The target, a DUF3768 domain-containing protein from Alphaproteobacteria: MDEDSVTKIRQLNDHARCNFADCQIVLTRAVQKLENLDCLFTQIQQFDVFTQANDPYGEHDFGSLRFAGETIFWKIDYYDLDRRNHSPDPSDPNVTARVLTIMLGEEY

The starting binder, a 120-residue nanobody (VHH): EVQLVESGGGLVQPGGSLRLSCTTSTSKGRIHRMGWYRQAPGKQRELVASINDGGKATYADSMKGRFTISRDNARNTVFLEMNNLTTEDTAVYYCNALVRSRNGGPTLYWGQGTQVTVSS

Computed backbone of the complex, before any changes:
């Protein structure tokens, strides 16, 4: 994977997370039941704690945060347009369906 | 399977008012929450207001007192009344809905957006 592809993937992931755009956003049932979901969404949109340990390839596709006494994970997965297999090229939005999933840490 | 159609945006002078509406159509899902976000050029999409299926509203702090969200459950329509508008309210306003279908987890759906421009 060349640096231009990783940079493109990161830009697409940041766009999706920061704007909740050009991706399907899915909550687990446990997360749906939390109070103040709009505040949680804002924290995910503003997430910026990417380190070598949690983001070793620089794609910005995963993060963990604390909310309402819970550990929350968010994660972007890259599927083909039928959502049956991995995307053939995550750097190309024309062949990729992005899904951002919000879950409790124990559900990961 | 879920479509959201916004209307009511446009050009308005500072101090003016607008009323946005958004109708959500769904054949198989239950709408848990509806609301509005907005995105100004160069900024992230941010919460304006949301309302759950019981009518409880949440507002971003900067919108309190100027904006009112309401919901017509019979038509799956959410409204945003915006008063005392300023140029800082200029943005694309997006309707959203959190919908749970029988075959999937809760999913957040978005409309295409409606432009609101506040200019003298």
């Amino acid at each position: 994977m060349d640096e231009d592809s990783v940079t493109k993937i990161r830009q697409l992931n940041d766009h999706a997370r920061c704007n909740f755009a050009d991706c399907q956003i899915v909550l687990t049932r446990a997360v749906q039941k939390l109070e103040n979901l709009d505040c949680l969404f804002t924290q995910i949109q503003q997430f910026d704690v990417f380190t070598q340990a949690n983001d070793p390839y620089g794609e910005h596709d995963f993060g963990s945060l604390r909310f309402a006494g819970e550990t929350i994970f968010w994660k972007i997965d890259y599927y083909d347009l039928d959502r049956r297999n991995h995307s053939p090229d995550p750097s190309d939005p024309n062949v990729t369906a992005r899904v951002l999933t919000i879950m409790l840490g124990e559900e990961y | 399977e879920v479509q959201l159609v916004e209307s009511g945006g446009g050009l308005v002078q500072p101090g003016g008012s607008l009323r946005l509406s958004c109708t959500t159509s769904t054949s198989k899902g239950r709408i848990h929450r509806m609301g509005w976000y907005r995105q100004a050029p160069g900024k992230q999409r941010e919460l304006v207001a949301s309302i759950n299926d019981g009518g409880k509203a949440t507002y971003a702090d900067s919108m309190k007192g100027r904006f009112t969200i309401s919901r017509d459950n019979a038509r799956n329509t959410v409204f945003l009344e915006m008063n005392n508008l300023t140029t800082e309210d200029t943005a694309v306003y997006y309707c959203n809905a959190l919908v749970r279908s029988r075959n999937g987890g809760p999913t957040l759906y978005w409309g295409q957006g409606t432009q609101v421009t506040v200019s003298s």

The site on the target combined strand residues Q24, I25, V26 and L27, loop residues F20, A21, T28 and E35, and helix residues C18, N19, R29, Q32, K33, L37, D38, F41, Q45 and Q46. Numbering runs sequentially along each chain, not by an antibody scheme.

Every structure and outcome here was computed, and none was measured in a lab. Each variant was built on, and compared with, the best design up to that point, called the parent sequence. The starting nanobody had no reliable predicted position on the target.

The edit H32K, in the binder's CDR1 loop, was predicted to be beneficial for binding. The nanobody now settled into a defined pose, with the new lysine just grazing target Q32. So light a contact did not by itself explain the gain. H32K entered the parent sequence.

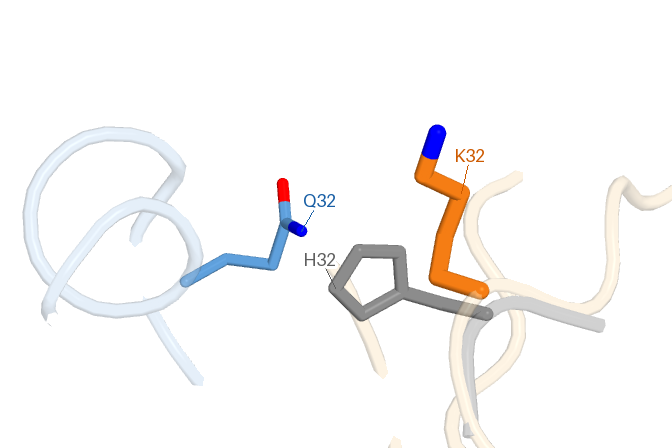
H32K beside target Q32, with the old side chain in gray, the new one in orange and the target's residues in blue. The close-ups each come from a single predicted structure, whose polar contacts are dashed; the text follows the consensus of the predictions, so the two can differ.

With L98T, S101F and P106N in CDR3, the binder was predicted to fall far short of the parent sequence. L98 had rested against target L27, and the backbone of S101 had hydrogen-bonded to target R29. P106 had made a backbone-to-backbone hydrogen bond with target L27 while lying against L27, T28, R29 and Q32. The variant had no dependable pose, and this result alone could not assign the blame.

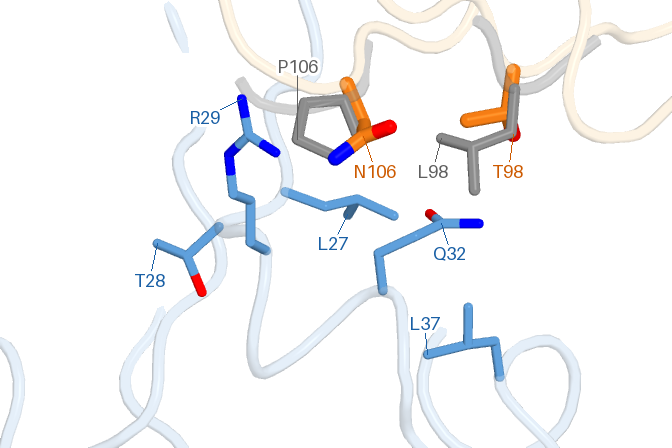
P106N and L98T, with target L27, T28, R29, Q32 and L37.

For the CDR1 edits K28G, G29L and R33K, predicted binding was down. Binder K28 and G29 had made no consistent contact, whereas R33 had formed a salt bridge with target D38. Lysine preserves that positive charge, yet the variant could not be placed with confidence. The contacts left the cause open, and the edits were dropped.

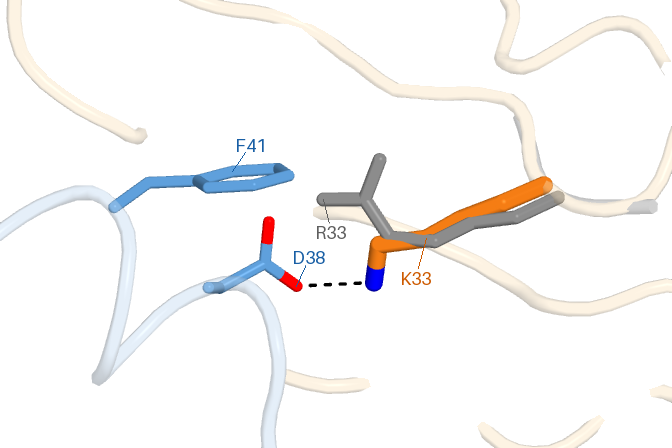
R33K, with target D38 and F41.

R33N, R100K and R102K together weakened modelled binding relative to the parent sequence. In CDR3, the lysines behaved much like the arginines: position 100 still lay against the like-charged target R29, and position 102 still brushed it. The neutral N33, however, lost the salt bridge to target D38 and found no other partner, making it the likeliest cause.

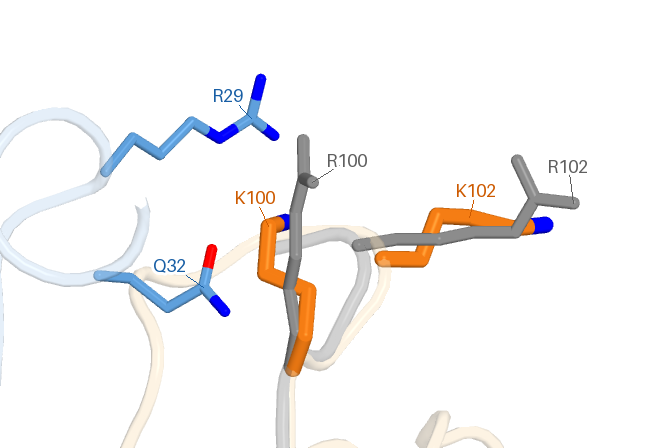
R100K and R102K, with target R29 and Q32.

The variant carrying only L98T was expected to associate far less readily than the parent sequence. Leucine had made a hydrophobic contact with target L27, and with the shorter, more polar threonine no clear pose remained. This suggested that the spot needs nonpolar bulk, and that L98T could have been enough to sink the earlier triple edit in CDR3.

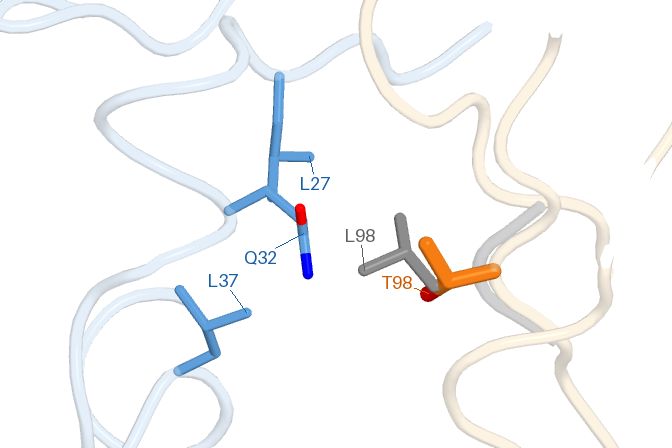
L98T laid onto the parent's pose, with target L27, Q32 and L37.

The combination of R33K, S50L and R100E was computed to be highly detrimental, and it left no trustworthy pose. Binder R33 and S50, the latter in CDR2, had both engaged target D38, and a leucine side chain cannot replace serine's hydrogen bond. Glutamate at binder position 100 might look like a natural partner for target R29, but any benefit was invisible in this company.

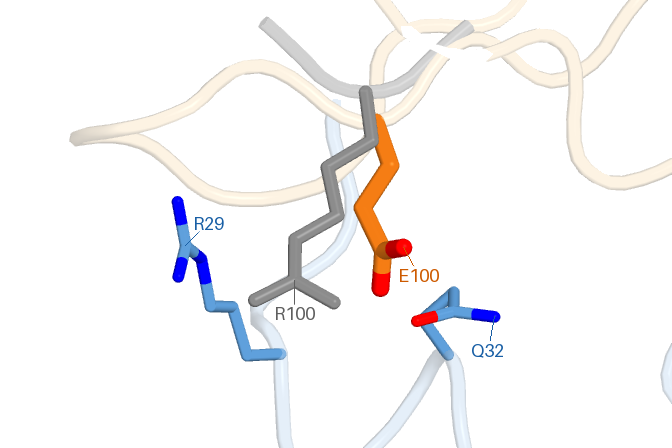
R100E laid onto the parent's pose, with target R29 and Q32.

With T58N, P106N and T107V in place, the binder outperformed the parent sequence in the prediction. In CDR2, T58 had lacked a steady partner, while N58 hydrogen-bonded to target D38, a good use of an amide donor. In CDR3, N106 kept the backbone pairing with target L27 and added a hydrogen bond to that residue's backbone. It still lay against target L27 and Q32, though no longer T28 or R29. V107 sat on target Q24, as threonine had. The new hydrogen bonds plausibly helped, but no edit was isolated. All three were carried forward.

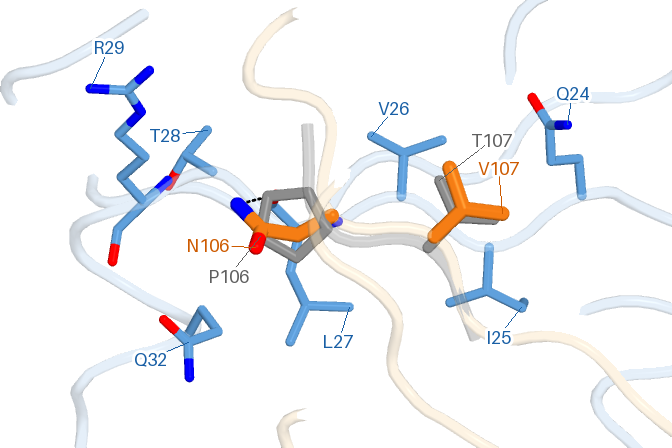
P106N and T107V, with target Q24 through R29 and Q32.

The call for K28G, R33K and G105I was that predicted binding went up. Binder position 28 still had no regular contact. Binder K33 held the salt bridge with target D38 but gave up arginine's contact with target F41, and I105 in CDR3 lightly touched target V26, where glycine had had no steady partner. All three joined the parent sequence, with the credit unresolved. Lysine was evidently tolerated at position 33, despite its presence in earlier losing variants.

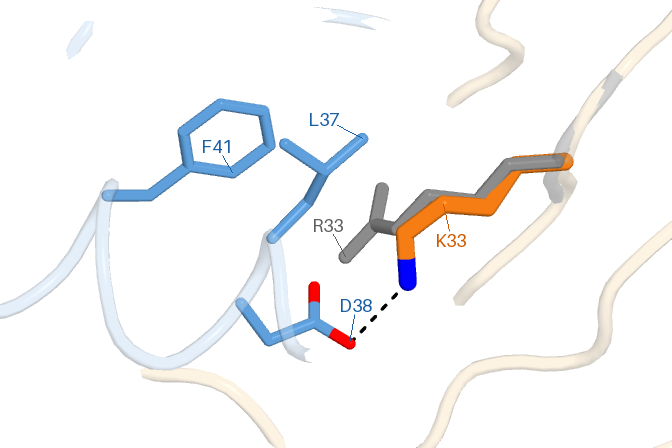
R33K, with target L37, D38 and F41.

R100W greatly weakened computed binding relative to the parent sequence. It removed a positive charge from beside target R29, which sounds helpful, but the tryptophan only skimmed target R29 and Q32, and binder K32 stopped resting against Q32. The bulky ring may have disturbed its neighbors without making a useful contact of its own.

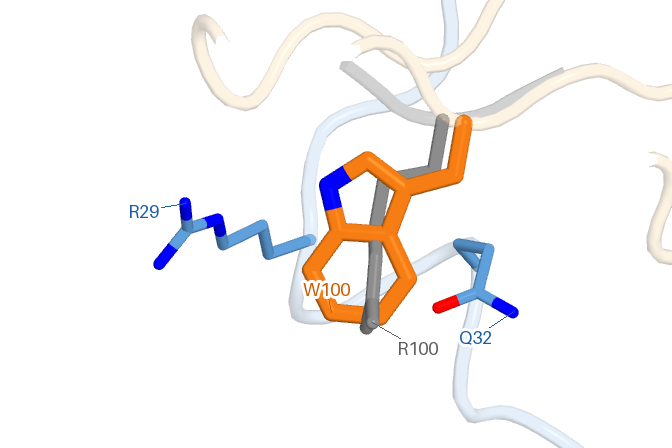
R100W, with target R29 and Q32.

The variant with S50K and G104Q was predicted to associate much less readily than the parent sequence. Binder S50 had hydrogen-bonded to target D38, and G104 in CDR3 had made a glancing contact with target R29. Both edits enlarged small residues, and the pose became uncertain. Crowding at either position was a possible reason.

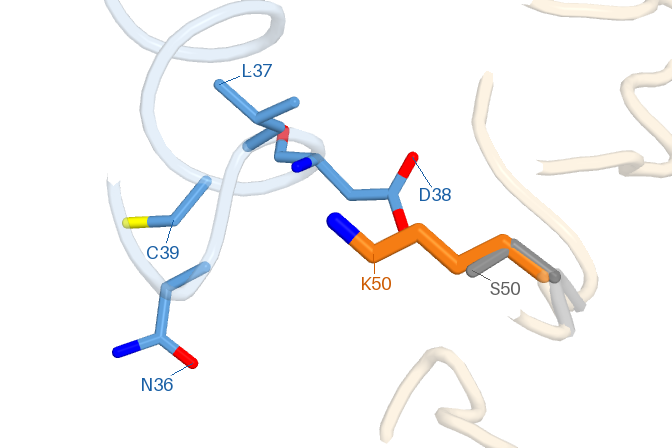
S50K laid onto the parent's pose, with target N36, L37, D38 and C39.

For predicted binding, I31V with R100Q was about neutral. Position 31 in CDR1 made no lasting contact with either side chain. Q100 removed the like-charge pairing with target R29 and just reached target Q32, so that apparent repulsion had probably cost little. The parent sequence stayed as it was.

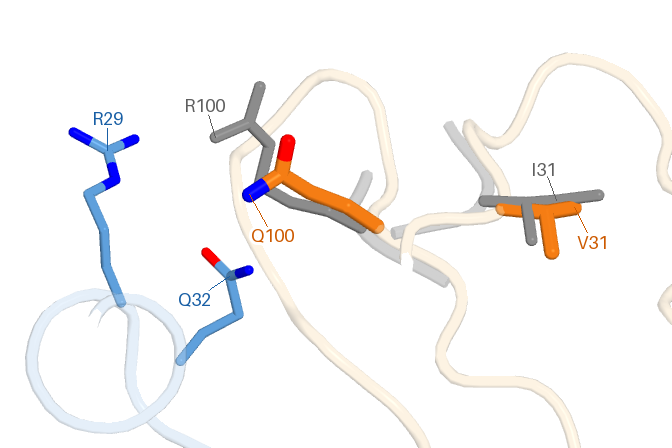
R100Q and I31V, with target R29 and Q32.

Carrying N52T and N106W, the binder was modelled to outperform the parent sequence. Position 52 in CDR2 had no stable contact before or after. W106 retained the backbone pairing with target L27 and the contact with Q32, but lost asparagine's extra hydrogen bond and packing at L27. Meanwhile, binder K32 switched from leaning on target Q32 to hydrogen-bonding with it. That rearrangement may explain the gain, though neither edit was tested alone. Both were kept.

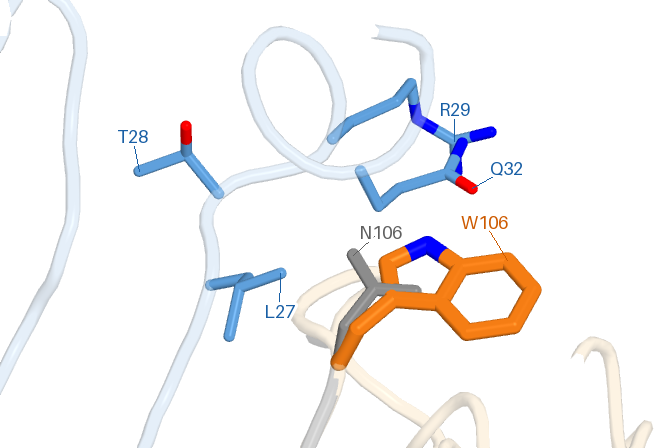
N106W, with target L27, T28, R29 and Q32.

For S50R with L108Y, predicted binding was sharply down, and no convincing pose emerged. L108 in CDR3 had nestled among target F20, I25 and F41 while pairing its backbone with I25. Tyrosine may have been too large or polar for that hydrophobic patch. Equally, arginine may not have fitted where binder S50 had bonded to target D38.

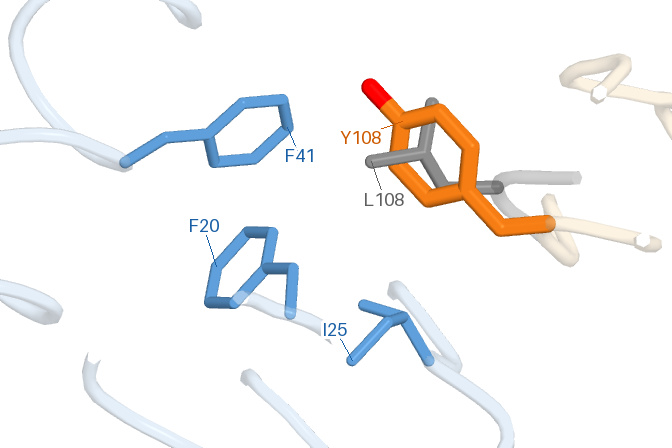
L108Y, with target F20, I25 and F41.

S50K and W106Q left expected binding much weaker than that of the parent sequence, with the nanobody's placement unresolved. The edits replaced the serine bonded to target D38 and the ring lying on target Q32. Since binder position 106 had already accommodated proline, asparagine and tryptophan, suspicion fell more on S50K, although this pair could not prove it.

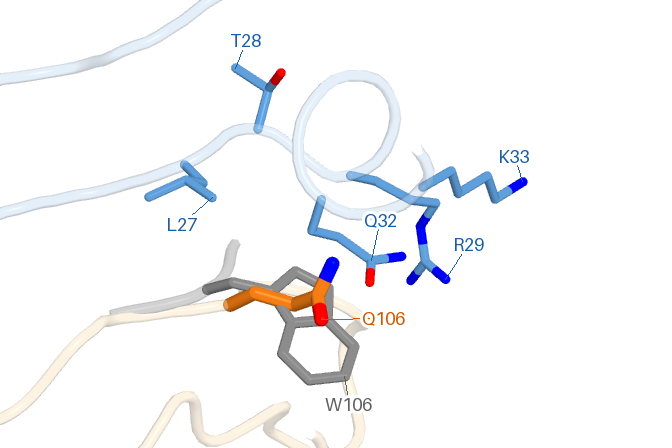
W106Q laid onto the parent's pose, with target L27, T28, R29, Q32 and K33.

A binder with K33E, L98V and W106N was computed to associate far less readily than the parent sequence, and it adopted a different pose. E33 lost the salt bridge, as expected for an acid in place of the partner of target D38. V98 and N106 both left target L27, merely brushing target Q24 and I25, respectively. Charge reversal and a shortened hydrophobic side chain were both plausible causes.

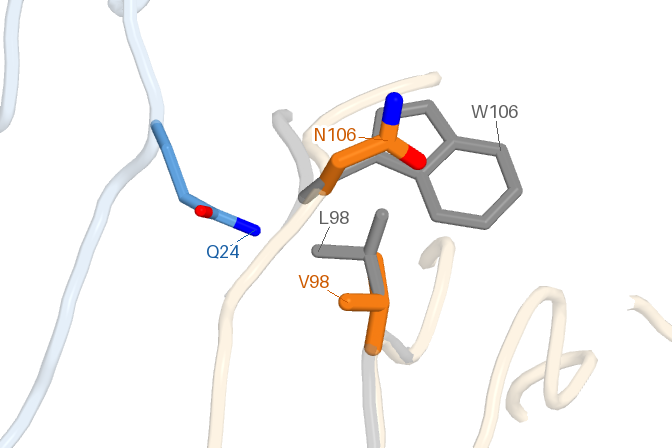
W106N and L98V near target Q24, with the parent laid onto the variant's pose.

The CDR3 edits G104R and I105V were roughly neutral for modelled binding. Valine lay against target V26 as isoleucine had in the parent. R104 put a positive charge near target R29, which glycine had only grazed, and binder K32 regained its packing against target Q32. These changes either mattered little or cancelled out, and the edits were not kept.

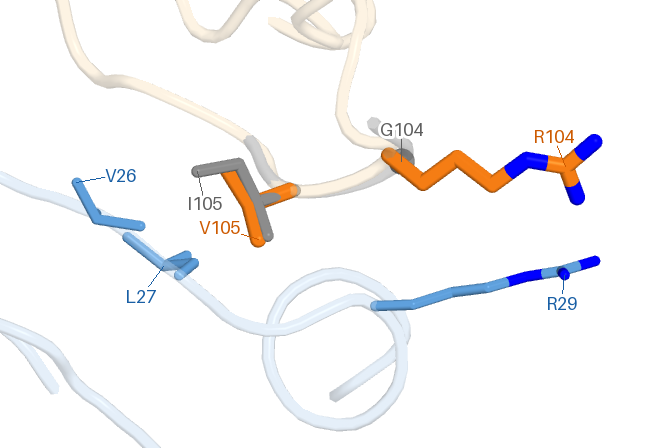
I105V and G104R, with target V26, L27 and R29.

With S50K alone, the binder was predicted to underperform the parent sequence by a wide margin. Lysine near target D38 might promise a salt bridge, but replacing the hydrogen-bonded serine left no reliable pose. Every variant with leucine, arginine or lysine here had fared badly, suggesting that space mattered more than charge.

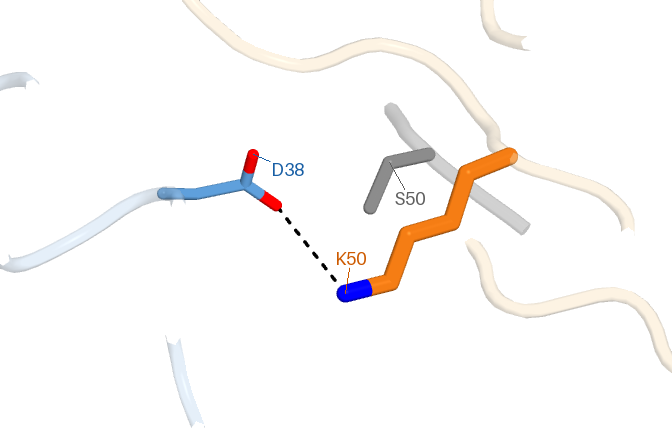
S50K, with target D38.

The best design overall was the one produced by adding N52T and N106W, and its predicted binding was far better than the start's. It carried K28G, H32K, R33K, N52T, T58N, G105I, P106W and T107V.

Its sequence: EVQLVESGGGLVQPGGSLRLSCTTSTSGGRIKKMGWYRQAPGKQRELVASITDGGKANYADSMKGRFTISRDNARNTVFLEMNNLTTEDTAVYYCNALVRSRNGIWVLYWGQGTQVTVSS

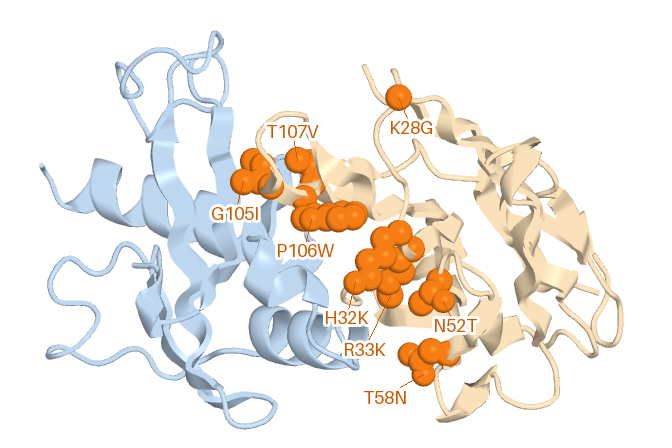
The whole final complex, with the target in pale blue, the binder in pale orange and the side chains that differ from the start as orange spheres.

The predictions favored a binder that laid CDR3 along the target's strand, with backbone hydrogen bonds from position 106 to target L27 and from 108 to target I25. Nonpolar side chains accompanied that pairing: L98 on target L27, isoleucine or valine at 105 on target V26, V107 on target Q24, and L108 among target F20, I25 and F41. Position 106 accepted varied side chains, probably because its backbone did much of the work.

They also favored surrounding target D38 with a positive residue at binder position 33, a small hydrogen-bond donor at 50 and an amide at 58. Binder K32 hydrogen-bonded to target Q32, and K56 formed a salt bridge with target E35. Framework residues Q39, Q44, R45, L47 and W110 extended the interface across target C18, N19, F20, D38 and Q45, although neither they nor K56 were ever edited.

The clearest edits to avoid were L98T, S50K and R100W, each of which sharply lowered predicted binding on its own. Other large residues at 50, a neutral or acidic residue at 33, valine at 98 and tyrosine at 108 were also suspect, but appeared only alongside other edits.